# Shaping an antibody against a DNA methyltransferase repair protein

The target is methylated-DNA–protein-cysteine methyltransferase from the Parcubacteria group: MSRRLQTPEHAFASAVTEVVRSLSRGETVSYAEVARRAGYSGAARAVGSLMRKNHDPSVPCHRVIRSDGRCGEYNGGGEQKKAERLEQEGIALGMRIVAGQKTWYIKQSIV

The starting antibody Fv, numbered sequentially along each chain, is: VH: EVQLQQSGPVLVKPGASVKISCKASGYNFTLYGMHWVRQSNGKSLEWIGRIFPGKGRTSYKHNFKDKASLTVDKSSSTAYMELHSLTSEDSAVYYCARANIEYWGQGTTLTVSS VL: QAVVTQESALTTSPGETVTLTCRSSTGALTDFFFPNWVQEKPDHLFTGLIAGTSDRFPGVPARFSGSLIGDKAALTITGAQTEDEAIYFCALQDFLVSVFGGGTKLTVL

All structures and binding effects described here come from computation, not from measurement.

## 1. Heavy G33P and light F34Y

Heavy G33 grazes target R37, while light F34 packs against target Y40 and A43. What happens when G33P stiffens the backbone and F34Y adds a hydroxyl?

Predicted affinity falls, and the starting design remains the current lead. The candidate has no reliable pose, so contacts cannot show which swap is responsible.

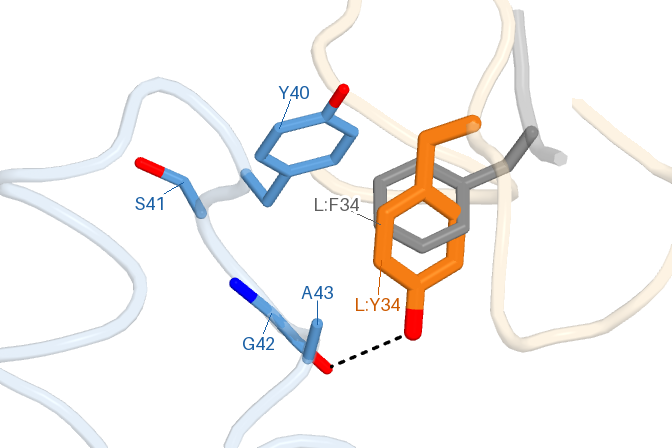
Light F34Y beside target Y40, S41, G42 and A43, with the old side chain gray, the new one orange and target residues blue. Each close-up shows one of several predicted models, with close polar atoms joined by dashes; the text follows the consensus of the predictions, so the two can differ.

## 2. Heavy F52R and G54R, light F34Y

Heavy F52 rests on target A15 and E18, heavy G54 has no steady partner, and light F34 lies against target Y40 and A43. How do two arginines and a tyrosine fare here?

The combination is predicted to be harmful. Arginine could in principle pair with target E18, but the placement is too uncertain to tell.

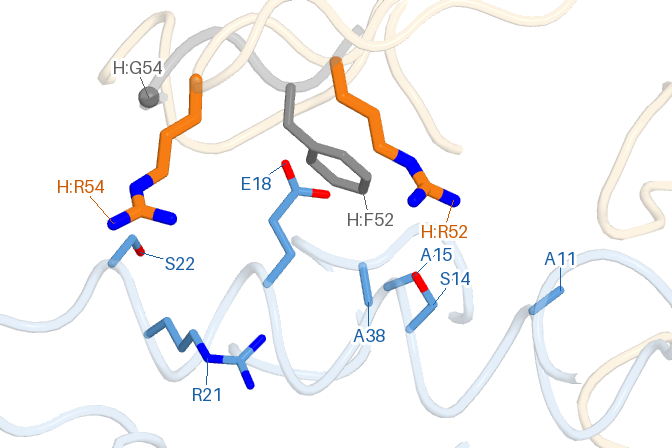
Heavy F52R and G54R near target A15, E18, R21 and S22.

## 3. Heavy F52R and light D55E

Heavy F52 covers target A15 and E18, and light D55 hydrogen-bonds to the backbone of target G42. What comes of trading the ring for arginine and lengthening the acid?

The pair is predicted to be harmless but no improvement, so the current lead stays. Heavy R52 keeps target A15 and forms a salt bridge with E18, while light E55 packs on target G42 without the hydrogen bond. Gains and losses may cancel.

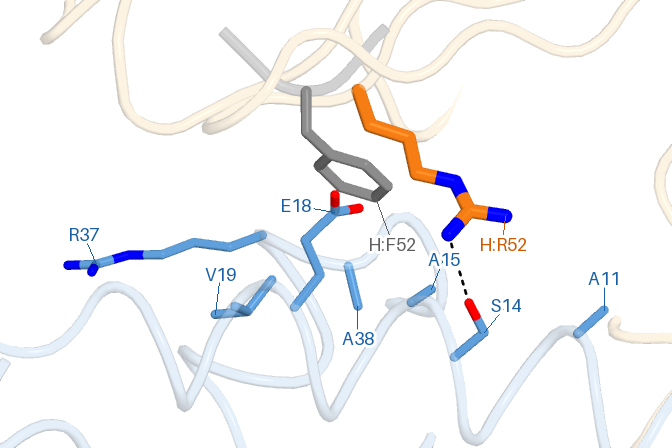
Heavy F52R among target A15, E18, V19, R37 and A38.

## 4. Heavy F52Y, light A51S and D55N

Heavy F52 meets target A15 and E18, light framework residue A51 touches target S41, and light D55 bonds to target G42. What do two added hydroxyls and a neutralized acid do?

Predicted affinity falls. These swaps look conservative, yet no dependable pose emerges to explain the loss.

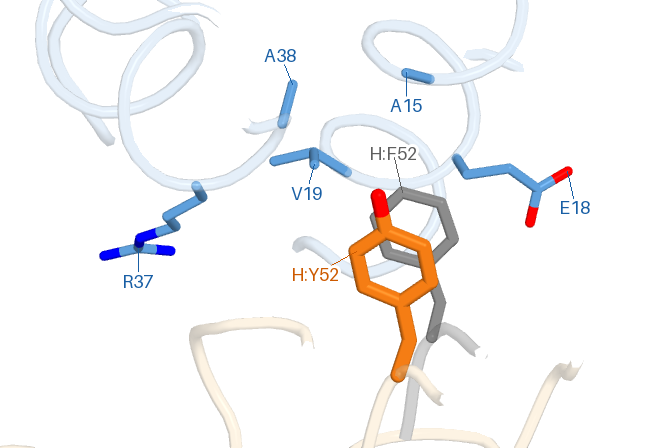
Heavy F52Y beside target A15, E18 and V19.

## 5. Heavy Y32W, light F33N and F34N

Heavy Y32 hydrogen-bonds to target E33 and packs on R36 and R37. Light F33 covers target P8, and light F34 covers target Y40 and A43. What follows from enlarging one ring and replacing two with asparagine?

The swaps are predicted to be harmful, and the pose is unresolved. Losing a hydroxyl and two aromatic surfaces together is a plausible cause.

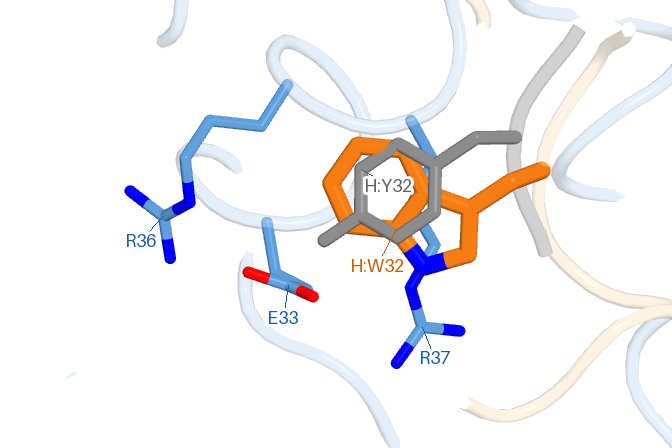
Heavy Y32W near target E33, R36 and R37.

## 6. Heavy L31T and Y32F, light F33N

Heavy L31 and Y32 both lean on target R37, with the tyrosine also reaching target E33 and R36. Light F33 sits on target P8. How does the interface respond to smaller side chains at all three?

Predicted affinity falls, with no trustworthy pose. Phenylalanine cannot supply the hydrogen bond to target E33, which may contribute.

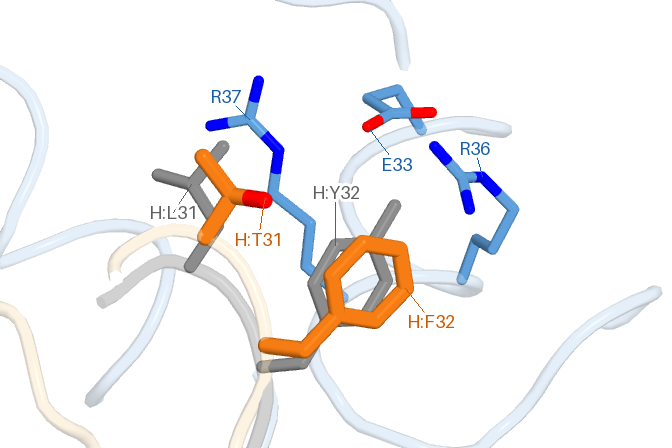
Heavy Y32F and L31T beside target E33, R36 and R37.

## 7. Light L29V and F34Y

Light L29 makes no lasting target contact, whereas light F34 packs on target Y40 and A43. What is the effect of trimming the first and adding a hydroxyl to the second?

This candidate's predicted affinity falls. Its placement is uncertain, so contacts offer no explanation.

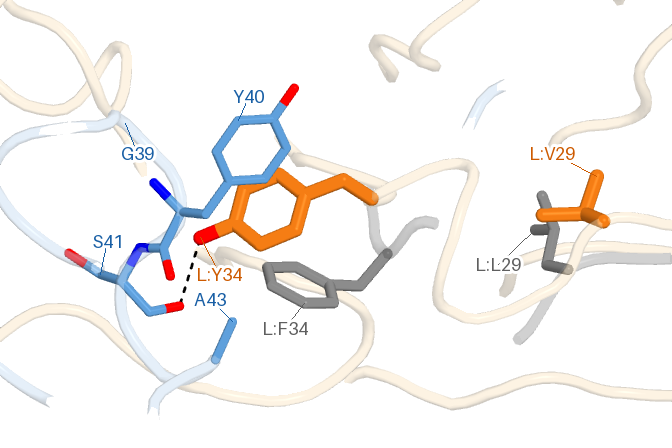
Light F34Y and L29V, shown with target G39, Y40, S41 and A43.

## 8. Heavy Y32F, light D94L and F95I

Heavy Y32 engages target E33, R36 and R37. In the third light loop, D94 skims target P8 and F95 packs on target Q6. How do three nonpolar replacements perform?

Together they are predicted to be harmful, and no firm pose results. The missing heavy Y32 hydroxyl is again a suspect, though not an isolated one.

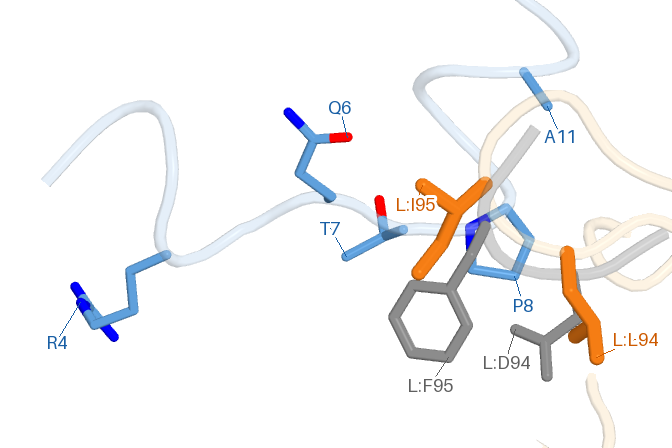
Light F95I and D94L near target Q6, T7 and P8.

## 9. Heavy L31V and light F57Y

Heavy L31 packs against target R37, and light F57 only brushes target S41. What do a shorter branch and an extra hydroxyl change?

Predicted affinity falls sharply. Without a credible pose, so large a loss from such modest swaps remains unexplained.

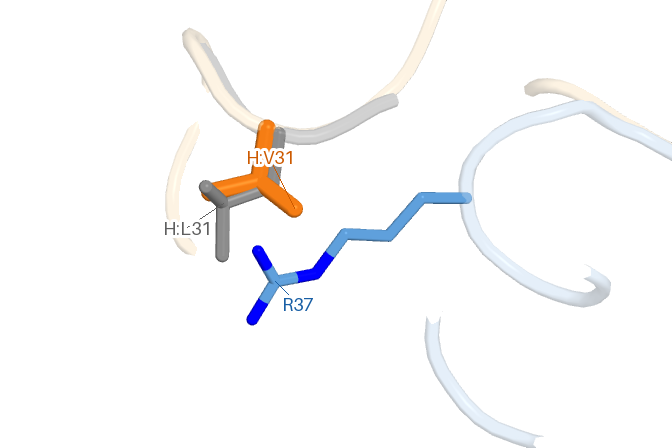
Heavy L31V beside target R37, with the variant laid onto the earlier design's pose.

## 10. Heavy K55S, light F34Y and D55E

Heavy K55 grazes target E18 and R21. Light F34 packs on target Y40 and A43, and light D55 bonds to the target G42 backbone. Where does this mix of serine, tyrosine and glutamate lead?

Predicted affinity rises, and this candidate becomes the current lead. Heavy S55 hydrogen-bonds to target E18, while light Y34 and E55 only skim target G42 and R36, respectively. The new bond and the removal of a positive charge near target R21 may help, but the swaps share the credit. Light F34Y also appears in earlier losses, so its company seems to matter.

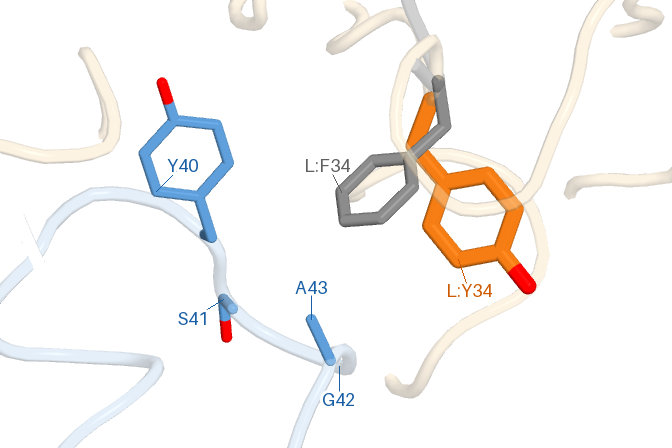
Light F34Y with target Y40, S41, G42 and A43.

## 11. Heavy L31T and F52R

In the current lead, heavy L31 rests on target R37, and heavy F52 on target A15 and E18. What if both hydrophobic residues turn polar?

The pair is predicted to be very harmful, and the pose becomes unreliable. Heavy F52R is tolerated in candidate 3, so the trouble may lie in this combination or its new background.

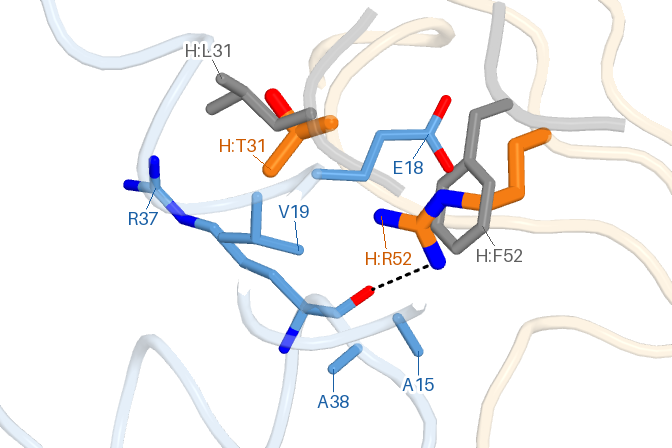
Heavy F52R and L31T near target A15, E18, V19, R37 and A38.

## 12. Heavy N100S and light F32K

Heavy N100 hydrogen-bonds to the backbone of target R36, Y40 and S41 and packs on G39. Light F32 lies against target E9. How do serine and lysine compare?

Predicted affinity holds about level, and the current lead stays. The pose shifts: heavy S100 bonds to the backbone of target G39, Y40 and S41, and light K32 forms a salt bridge with target E9. The new polar contacts apparently substitute for the old ones without adding strength.

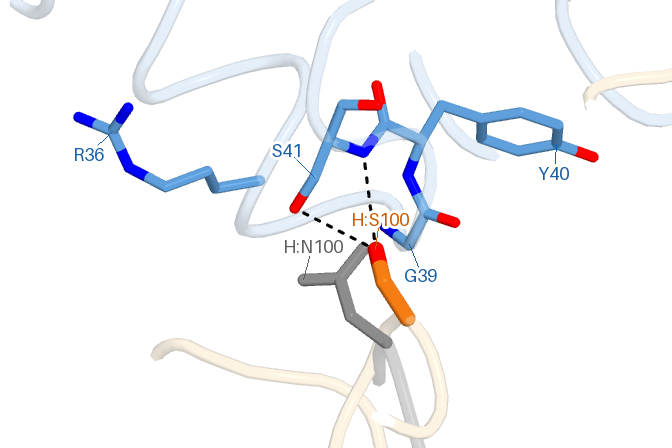
Heavy N100S beside target R36, G39, Y40 and S41.

## 13. Heavy L31T and S55R

Heavy L31 touches target R37, and heavy S55 hydrogen-bonds to target E18. What do threonine and arginine bring?

They are predicted to be helpful, and both join the current lead. Heavy T31 keeps the contact with target R37, and heavy F52 gains one with target V19. Heavy R55 forms a salt bridge with target E18 and packs on R21 despite their like charges. Since both serine and arginine engage target E18 where lysine hardly does, making that contact may matter more than charge alone.

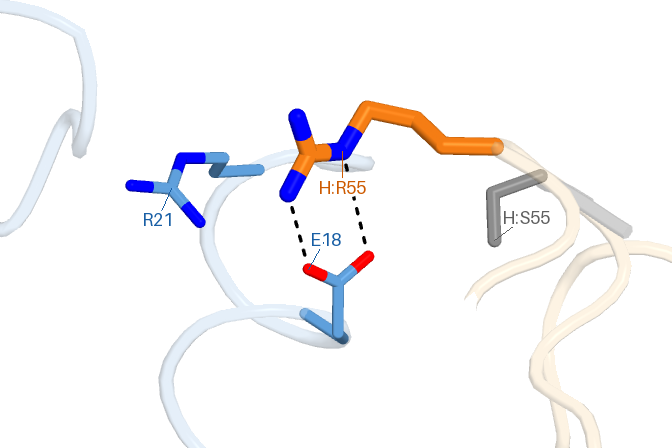
Heavy S55R with target E18 and R21.

## 14. Light D31E and F33N

Light D31 has no stable target partner, while light F33 now packs on target P8 and Y40. What happens with a longer acid and a small amide?

Predicted affinity falls. Light E31 still finds no partner, light N33 scarcely reaches target P8, and heavy R57 sits near the like-charged target R21. Lost aromatic packing is the likeliest cause, consistent with the other candidates carrying light F33N.

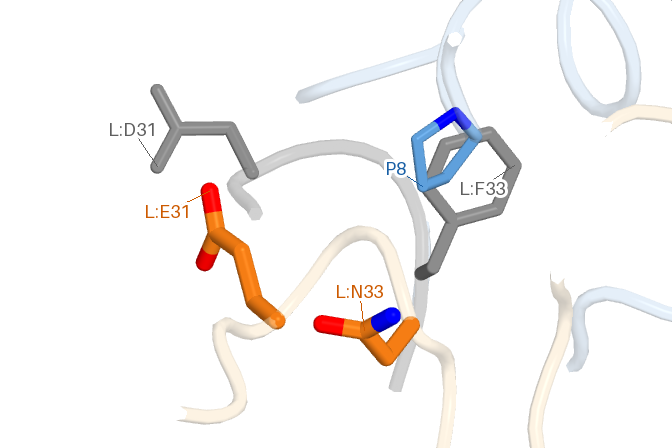
Light F33N and D31E with target P8, the old binder laid onto the new pose.

## 15. Heavy G54R and light D31E

Neither heavy G54 nor light D31 holds a steady target contact. What comes of extending both?

Predicted affinity rises, and the current lead takes both swaps. Heavy R54 forms a salt bridge with target E27, packs on S22 and bonds to its backbone, although it also approaches the positive target R37. Heavy R55 gains target S22 too, while light E31 merely brushes target A46. The new arginine contacts probably drive the gain, though neither swap is tested alone.

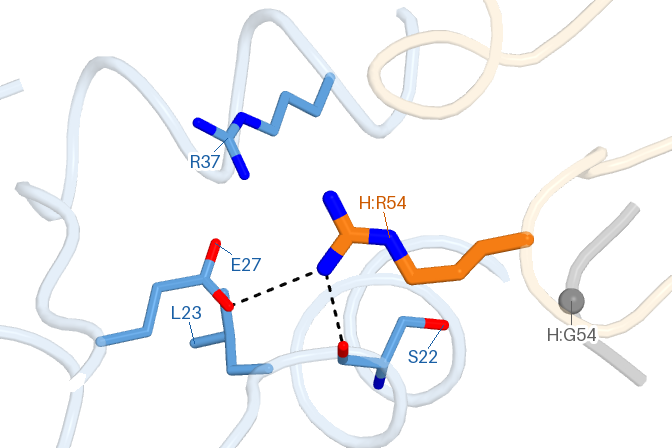
Heavy G54R among target S22, L23, E27 and R37.

## 16. Heavy T31E and light F32I

Heavy T31 packs on target R37, and light F32 spans target P8, E9 and F12. How do an acid and a branched hydrophobe suit these sites?

The swaps are predicted to be harmful. Heavy E31 makes a salt bridge with target R37 but lies near the negative target E27. Light I32 keeps target F12 and trades P8 and E9 for Y40 and A46. Repulsion or altered packing may outweigh the new bridge.

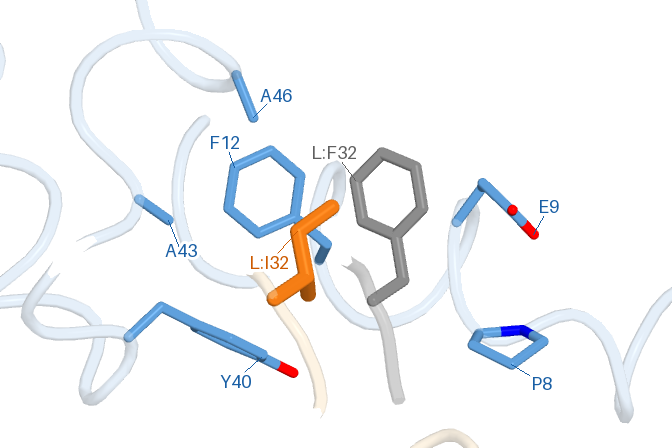
Light F32I with target P8, E9, F12, Y40, A43 and A46.

## 17. Heavy T31D and R54L, light D94E

Heavy T31 contacts target R37, heavy R54 engages target S22 and E27, and light D94 grazes target P8. What results from aspartate, leucine and glutamate here?

Predicted affinity falls steeply. Heavy D31 forms a salt bridge with target R37, but heavy L54 retains only packing on target S22, and light E94 has no steady contact. Losing the arginine's salt bridge and backbone bond probably accounts for much of the drop.

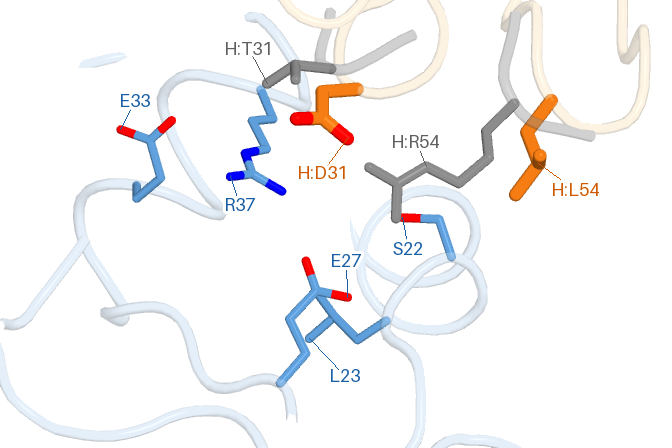
Heavy R54L and T31D near target S22, L23, E27, E33 and R37.

## What the target wants

Candidate 15 is the best design, differing from the start by heavy L31T, G54R and K55R and light D31E, F34Y and D55E. Its predicted affinity is far higher than the start's, and its modelled interface is moderately confident.

Its sequence is: VH: EVQLQQSGPVLVKPGASVKISCKASGYNFTTYGMHWVRQSNGKSLEWIGRIFPRRGRTSYKHNFKDKASLTVDKSSSTAYMELHSLTSEDSAVYYCARANIEYWGQGTTLTVSS VL: QAVVTQESALTTSPGETVTLTCRSSTGALTEFFYPNWVQEKPDHLFTGLIAGTSERFPGVPARFSGSLIGDKAALTITGAQTEDEAIYFCALQDFLVSVFGGGTKLTVL

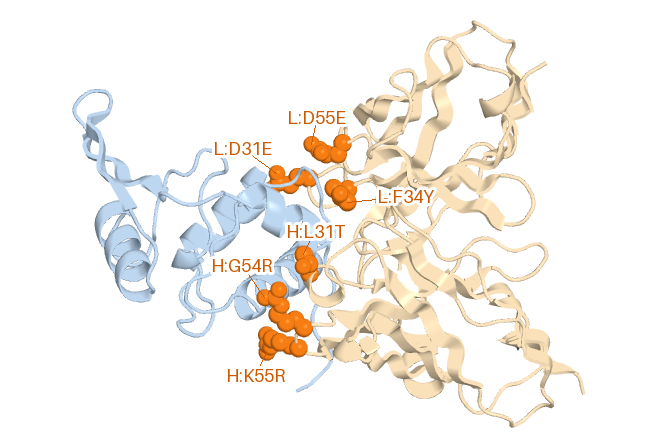
The final complex, with the target pale blue, the binder pale orange and side chains that differ from the start as orange spheres.

The predictions favor arginines at heavy 54 and 55, reaching target E27 and E18 and packing on S22. They favor rings at heavy 52, over target A15, E18, V19 and A38, and at light 32 and 33, around target P8. Arginine at heavy 52 and lysine at light 32 at best break even.

Polar groups suit the middle of the site. Heavy Y32 bonds to target E33, light Y34 bonds to the target S41 backbone, and heavy N100 holds the backbone of target R36, Y40 and S41, with serine a tolerated alternative. A neutral threonine at heavy 31 packs on target R37.

The predictions argue against acids at heavy 31, even when they form a salt bridge, and against replacing heavy Y32, heavy R54 or light F33. Every candidate combines swaps, so these preferences are inferences that may depend on the surrounding residues.